# Substitutions in a nanobody against an HTH gntR-type domain-containing protein

Target, the HTH gntR-type domain-containing protein of *Actinomyces graevenitzii*: MRIDDTRPIWIQLAEIFRARITDGTWKPGQKIPSVRDLAIEASTNPNTVQRALAALDEEGLTVPKRTAGRFVATNDVALHALRKANAQAAADAYISACRALGVEREQAHSLIDERWDADT

Starting nanobody (numbered sequentially along the chain): QVQLQESGGGLVQAGGSLRLSCAVSGSLLREYILGWYRQAPGKQREFVASIEVSGETFYRDSVKGRFTISRDNAKNTVYLQMNSLKPEDTAVYYCNAEPFYSDDTAQGPQYWGQGTQVTVSS

Modelled complex:
Amino acid sequence: MRIDDTRPIWIQLAEIFRARITDGTWKPGQKIPSVRDLAIEASTNPNTVQRALAALDEEGLTVPKRTAGRFVATNDVALHALRKANAQAAADAYISACRALGVEREQAHSLIDERWDADT
Amino acid sequence: QVQLQESGGGLVQAGGSLRLSCAVSGSLLREYILGWYRQAPGKQREFVASIEVSGETFYRDSVKGRFTISRDNAKNTVYLQMNSLKPEDTAVYYCNAEPFYSDDTAQGPQYWGQGTQVTVSS
């Protein structure tokens, strides 16, 4: 887990945890590691982990269950929205790179088709 | 405005003890979680210990039983008592203040001291 000191640590942890949910490392309904376990993994204050997880709870990505721990939400609305936002950001980055290189719209579209099945 | 100032670092032989102090200015002590991180050359800054407003403490596993964090609210000071020191404890130790995030209104930044060097010789 890579954390730098240029941004608040809890924000970086929240990004990492969201990524684990979107890429399937943490599956819907799965119990996620405890605050203590995550703090050890991240080498950070447990309070900082609690802050990051509170953000995920507020976004509807995780659900705390008092005596049982914290779980990835089974309701896929929040997950779908997060995946769509991430895909949009990736598309914007690709478009920006294409424009900087002088790649036109039709060629940018063709590149996506060429690369989609090229063992990527 | 808000200041964290560490002291008490130095050179000590393995097995020895040091007590670090962090003077915390202003009203941070009442609302902030206070703690210590450390950074060895070429390594990432890592959590050592924290103490909540409630008095609840948390420790990195490698320092449990050897290090004790405490606070004196009347003196606006946080302490790290380090016993049974090992060469791997050699690092710059940073005092840290983090807002208590009980709701979405407490979004203030973390605060860091300038650091104090602890060197444990074998």

All structures and binding effects here are model predictions, and experiments might show otherwise.

## 1. Tyr101Val

Tyr101Val, in the binder's CDR3, was expected to weaken binding. In the starting sequence the tyrosine lay against target Arg51, whereas the valine variant could not be placed on the target with confidence. An aromatic ring offers a broad surface to an arginine side chain, and the much shorter valine probably could not replace it. The parent sequence was kept.

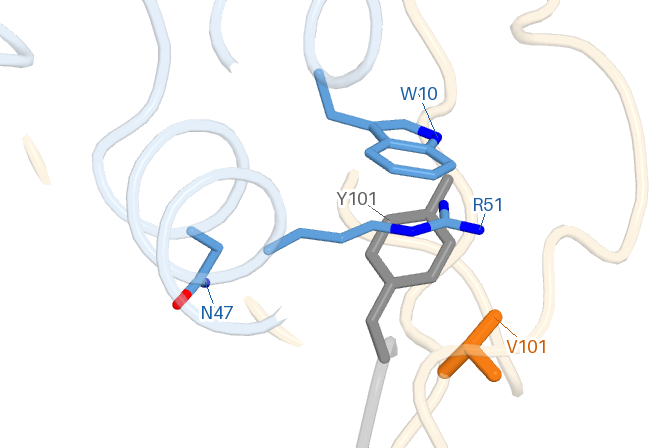
Tyr101Val, with the old side chain in gray, the new one in orange, and target residues Trp10, Asn47 and Arg51 in blue. These views use one predicted model apiece and draw its polar contacts as dashes; the text follows the consensus of the predictions, so the two can differ.

## 2. Ala106Lys and Gly108Leu

The CDR3 substitutions Ala106Lys and Gly108Leu were together predicted to strengthen binding. Ala106 had only grazed target Arg51. Lys106 made a backbone hydrogen bond to that residue, and its long, positively charged side chain formed a salt bridge with target Glu58. Leu108 brushed Arg51, where the glycine had made no lasting contact. Elsewhere, binder Phe47 gained packing against target Ser43, and binder Tyr101 against target Ala54.

The new charge pair was a plausible source of the gain, but neither substitution was tested alone. Both entered the parent sequence.

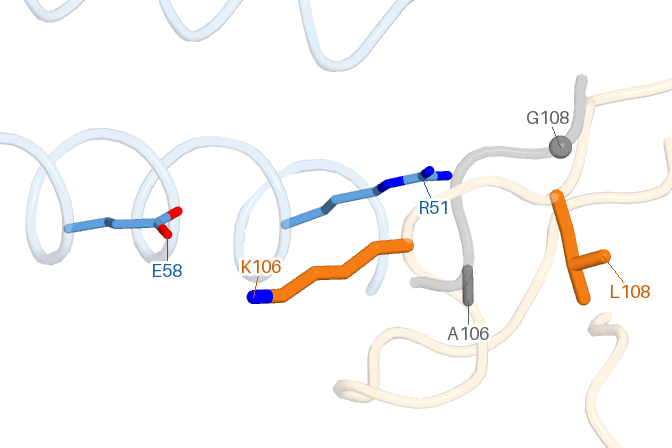
Ala106Lys and Gly108Leu, shown with target Arg51 and Glu58.

## 3. Ile33Lys

The Ile33Lys form of the binder was predicted to grip the target far less tightly. Ile33, in CDR1, had packed against target Asn47, and with lysine there the model found no reliable binding arrangement. A long, charged side chain is costly to bury without an acidic partner, which may explain why it suited this neutral contact so poorly. Isoleucine was retained.

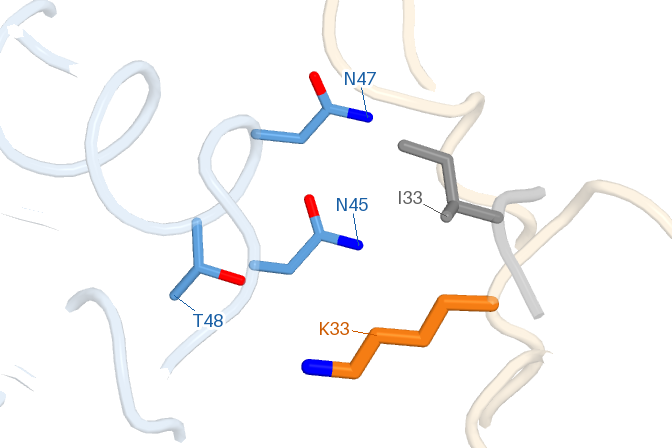
Ile33Lys, shown with target Asn45, Asn47 and Thr48.

## 4. Gln107Asn

Gln107Asn, in CDR3, was expected to leave binding about as it was. The glutamine made only glancing contact with target Arg51 in the parent sequence, and the shorter asparagine made no persistent contact at all. Binder Phe58 gained packing against target Ala39, while binder Tyr37 lost its hydrogen bond to the backbone of target Asn45. The amide at 107 seemed to contribute little at either length, and the substitution was not adopted.

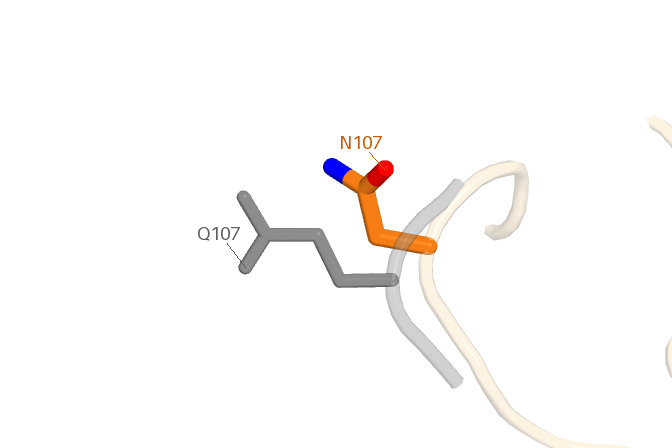
Gln107Asn, with no target residue near enough to be drawn.

## 5. Ile33Ala

The CDR1 substitution Ile33Ala strengthened predicted binding. Although much smaller than isoleucine, alanine still packed against target Asn47. Binder Glu98 gained hydrogen bonds to Asn47 and to the backbone of target Thr48, and binder Tyr37 gained packing against target Thr44. Binder Tyr101 lost a backbone hydrogen bond to Asn47.

Trimming the side chain may have let the surrounding polar groups settle closer together without introducing a charge, as lysine had. Ala33 was carried forward.

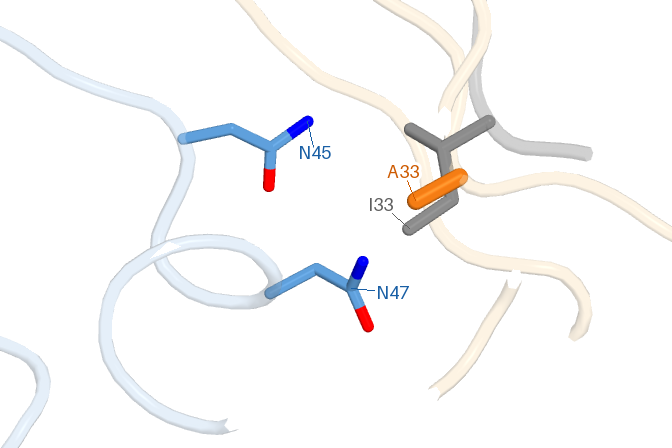
Ile33Ala, shown with target Asn45 and Asn47.

## 6. Phe58Tyr and Leu108Phe

The binder carrying Phe58Tyr in CDR2 and Leu108Phe in CDR3 was predicted to hold the target much more weakly. In the parent sequence, Phe58 rested against target Arg36, Ala39, Ile40 and Pro46, and Leu108 made a backbone hydrogen bond to target Arg51. The variant yielded no trustworthy complex.

The added hydroxyl at 58 might have been unwelcome on a largely nonpolar patch, or the ring at 108 might have disturbed the loop. The two effects could not be separated, and both substitutions were discarded.

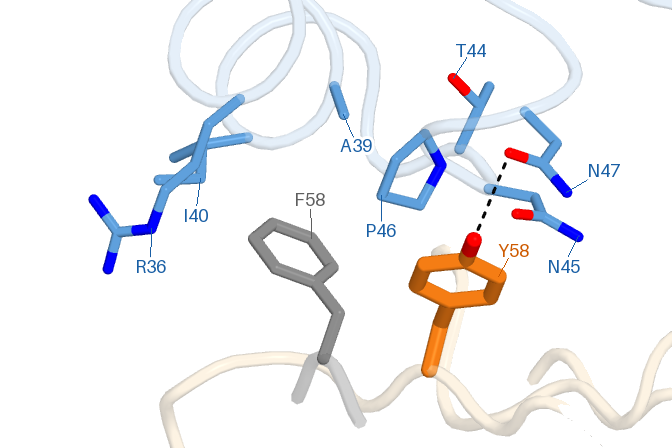
Phe58Tyr, shown with target Arg36, Ala39, Ile40, Thr44, Asn45, Pro46 and Asn47.

## 7. Gln110Asp

Gln110Asp, in CDR3, was expected to improve binding. The glutamine had packed against target Ile9, whereas the aspartate formed a salt bridge with target Arg51. Binder Pro99 also came to rest against Arg51, binder Glu98 gained packing against target Asn47, and binder Tyr101 recovered its backbone hydrogen bond to Asn47. Leu108 lost its backbone hydrogen bond to Arg51.

A carboxylate complements arginine in both charge and hydrogen bonding, and this pairing apparently outweighed the contacts given up. Asp110 joined the parent sequence.

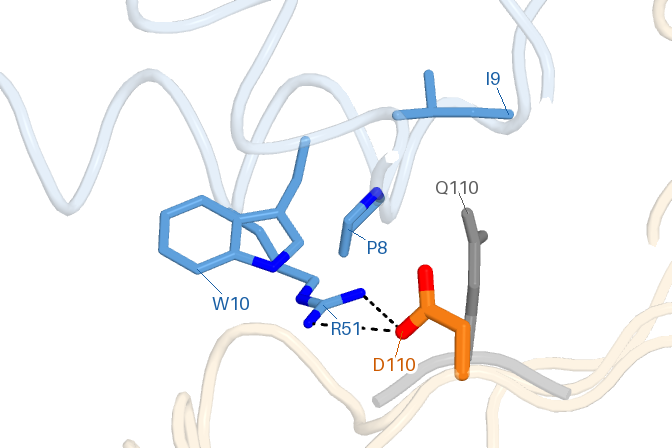
Gln110Asp, shown with target Pro8, Ile9, Trp10 and Arg51.

## 8. Tyr101Lys

The CDR3 substitution Tyr101Lys sharply weakened predicted binding. By this stage the tyrosine packed against target Asn47, Gln50 and Arg51, besides making its backbone hydrogen bond to Asn47. With lysine, the binder had no well-defined position on the target.

Lysine would bring a positive charge close to Arg51, but uncharged valine had also been unfavorable. The likelier common cause was loss of the broad aromatic ring. Tyr101 stayed.

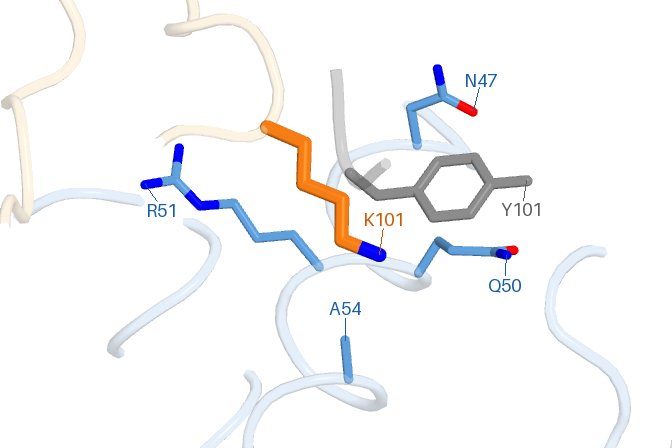
Tyr101Lys, shown with target Asn47, Gln50, Arg51 and Ala54.

## 9. Ala33Val

The Ala33Val form of the binder was predicted to grip the target more tightly. Like alanine, valine packed against target Asn47. Binder Phe47 gained packing against target Pro46, while losing packing and a backbone hydrogen bond with target Ser43.

These contacts did not clearly account for the gain. Taken together, the variants at this CDR1 position suggested a confined space, which valine filled better than alanine, isoleucine slightly overfilled, and charged lysine could not occupy comfortably. Val33 was carried forward.

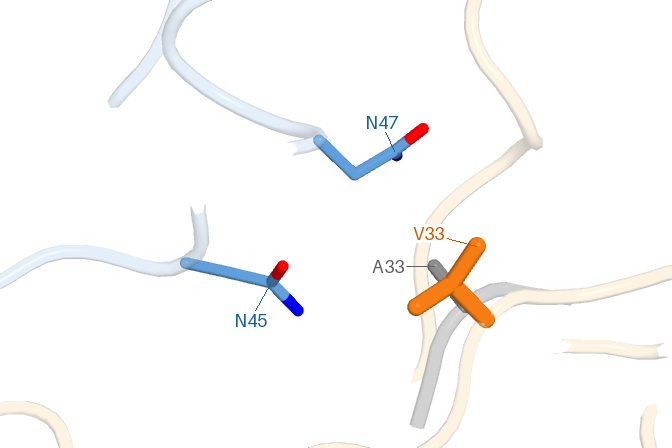
Ala33Val, shown with target Asn45 and Asn47.

## 10. Lys106Tyr

Lys106Tyr, in CDR3, was expected to leave binding essentially unchanged. The salt bridge to target Glu58 gave way to a hydrogen bond with the same residue. The tyrosine also packed against target Trp10, Arg51, Ala54 and Ala55, and made a backbone hydrogen bond to Arg51. Binder Gln107 gained packing against Trp10, and binder Leu108 regained its backbone hydrogen bond to Arg51.

The wider contact may simply have compensated for the lost charge pair, a reminder that more contacts need not mean tighter predicted binding. The parent sequence kept Lys106.

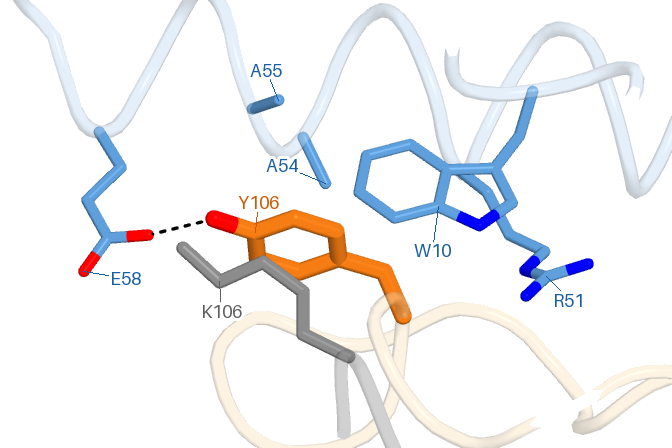
Lys106Tyr, shown with target Trp10, Arg51, Ala54, Ala55 and Glu58.

## 11. Gln107Asn in the updated parent sequence

The CDR3 substitution Gln107Asn, now made alongside Val33 and Asp110, left predicted binding about the same. Neither glutamine nor asparagine kept up any contact with the target. This agreed with the earlier variant and suggested that the side chain lay at the margin of the interface. Gln107 remained.

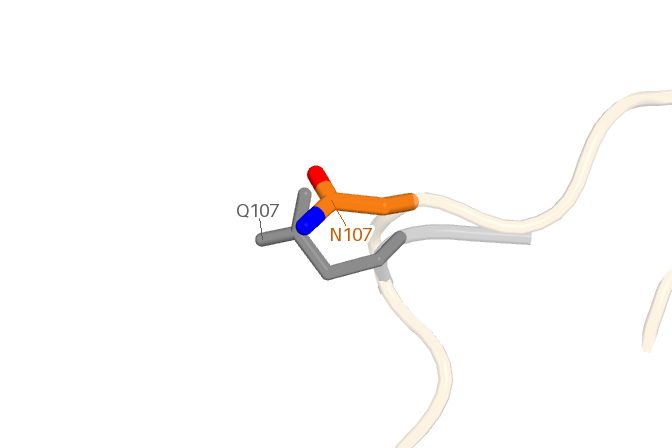
Gln107Asn in the updated parent sequence, with no target residue within drawing range.

## 12. Phe100Asp and Lys106Tyr

The binder with both Phe100Asp and Lys106Tyr in CDR3 was predicted to grip the target about as tightly as the parent sequence. Residue 100 only skimmed target Asn47, whether phenylalanine or aspartate. Tyr106 again exchanged the salt bridge for a hydrogen bond to target Glu58, packed against target Trp10, Arg51 and Ala54, and made a backbone hydrogen bond to Arg51. The contacts gained earlier by binder Gln107 and Leu108 reappeared.

Because Lys106Tyr alone had been neutral, Phe100Asp seemed to matter little, despite replacing a ring with a charge. Neither substitution was kept.

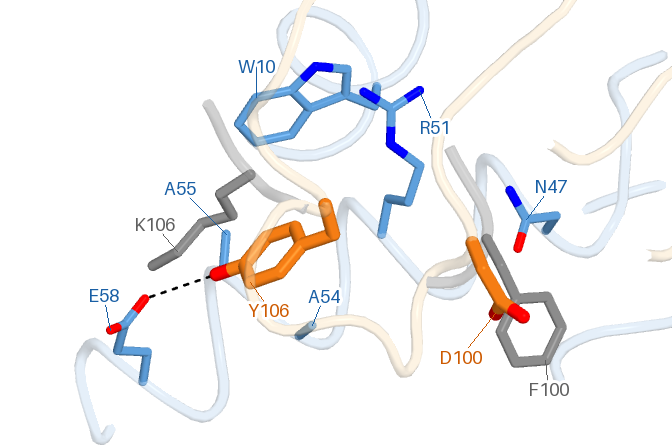
Lys106Tyr and Phe100Asp, shown with target Trp10, Asn47, Arg51, Ala54, Ala55 and Glu58.

## 13. Phe58Ile

Phe58Ile, in CDR2, was expected to have little effect on binding. Phenylalanine in this parent sequence packed against target Pro46, and isoleucine did likewise. The proline ring presents a hydrocarbon surface, which an aliphatic side chain apparently covered as well as an aromatic one. Phe58 was retained.

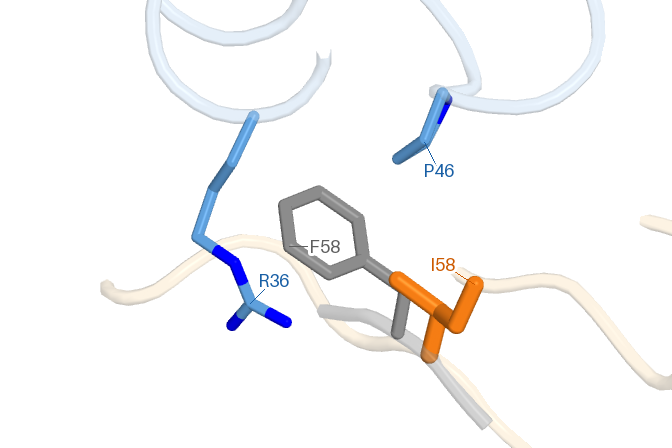
Phe58Ile, shown with target Arg36 and Pro46.

## 14. Leu34Val

The CDR1 substitution Leu34Val greatly weakened predicted binding. Leu34 had no sustained contact with the target, yet the variant could not be modelled in a dependable complex, so direct contacts did not explain the result. This position usually points into a nanobody's core, and a shorter, β-branched residue might have altered the support for neighboring Val33. Leucine was kept.

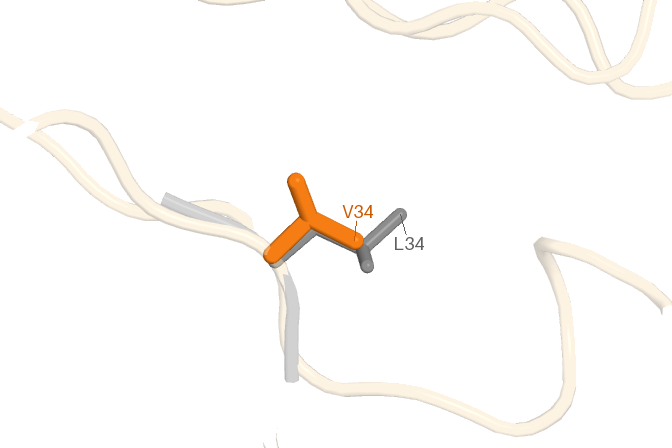
Leu34Val, with the variant laid onto the pose of the parent sequence and no target residue near enough to be drawn.

## 15. Glu98Asp

The Glu98Asp form of the binder was predicted to grip the target far less tightly. Glu98, in CDR3, hydrogen-bonded to target Asn47 and Thr48, including the Thr48 backbone, and formed a salt bridge with target Arg51. It also packed against each of these residues. The aspartate variant had no convincing binding mode.

Aspartate preserves the charge but is shorter by a methylene group, so it probably could not reach these partners together. Glu98 stayed.

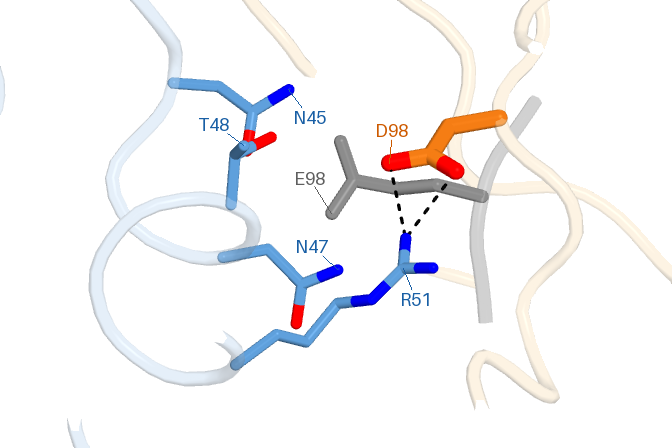
Glu98Asp, shown with target Asn45, Asn47, Thr48 and Arg51.

## The resulting design

The best design differed from the start by Ile33Val, Ala106Lys, Gly108Leu and Gln110Asp. It was predicted to bind far better than the starting nanobody, and its interface was modelled with confidence.

Its sequence: QVQLQESGGGLVQAGGSLRLSCAVSGSLLREYVLGWYRQAPGKQREFVASIEVSGETFYRDSVKGRFTISRDNAKNTVYLQMNSLKPEDTAVYYCNAEPFYSDDTKQLPDYWGQGTQVTVSS

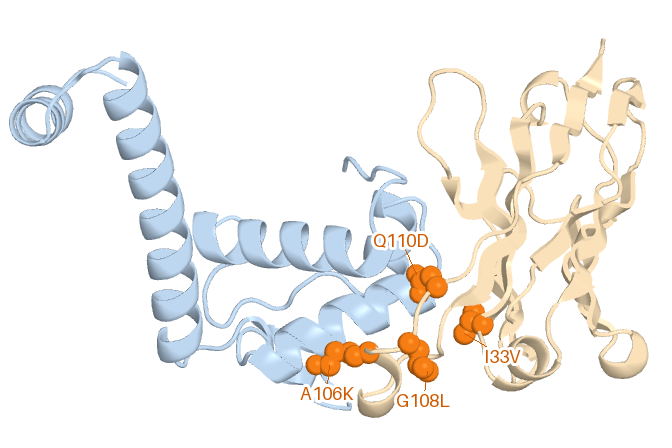
The whole final complex, with the target in pale blue, the binder in pale orange, and the side chains that differ from the start as orange spheres.

## What the predictions favored for this target

The interface centered on target Asn47, Thr48 and Arg51. Facing them, the predictions favored a full-length glutamate at binder position 98, an aromatic tyrosine at 101, an aspartate at 110 to pair with Arg51, and a compact nonpolar residue at 33, with valine the best of those tried. At 106, lysine and tyrosine engaged target Glu58 to similar effect, each with Leu108 present. At 58, either phenylalanine or isoleucine served against target Pro46.

Framework residues completed the modelled interface, although none was varied. Binder Tyr37 and Phe47 lay along the target's loop and helix start from Ser43 to Pro46, and binder Tyr37 and Trp112 met target Ile9. Binder Gln44 packed against target Arg2 and Ile3, and binder Arg45 paired with target Asp5.

Binder positions 100 and 107 tolerated the substitutions tried. The predictions argued against shortening Glu98, replacing Tyr101 with valine or lysine, placing lysine at 33, and combining Phe58Tyr with Leu108Phe. They also favored keeping Leu34, even though it made no lasting contact with the target.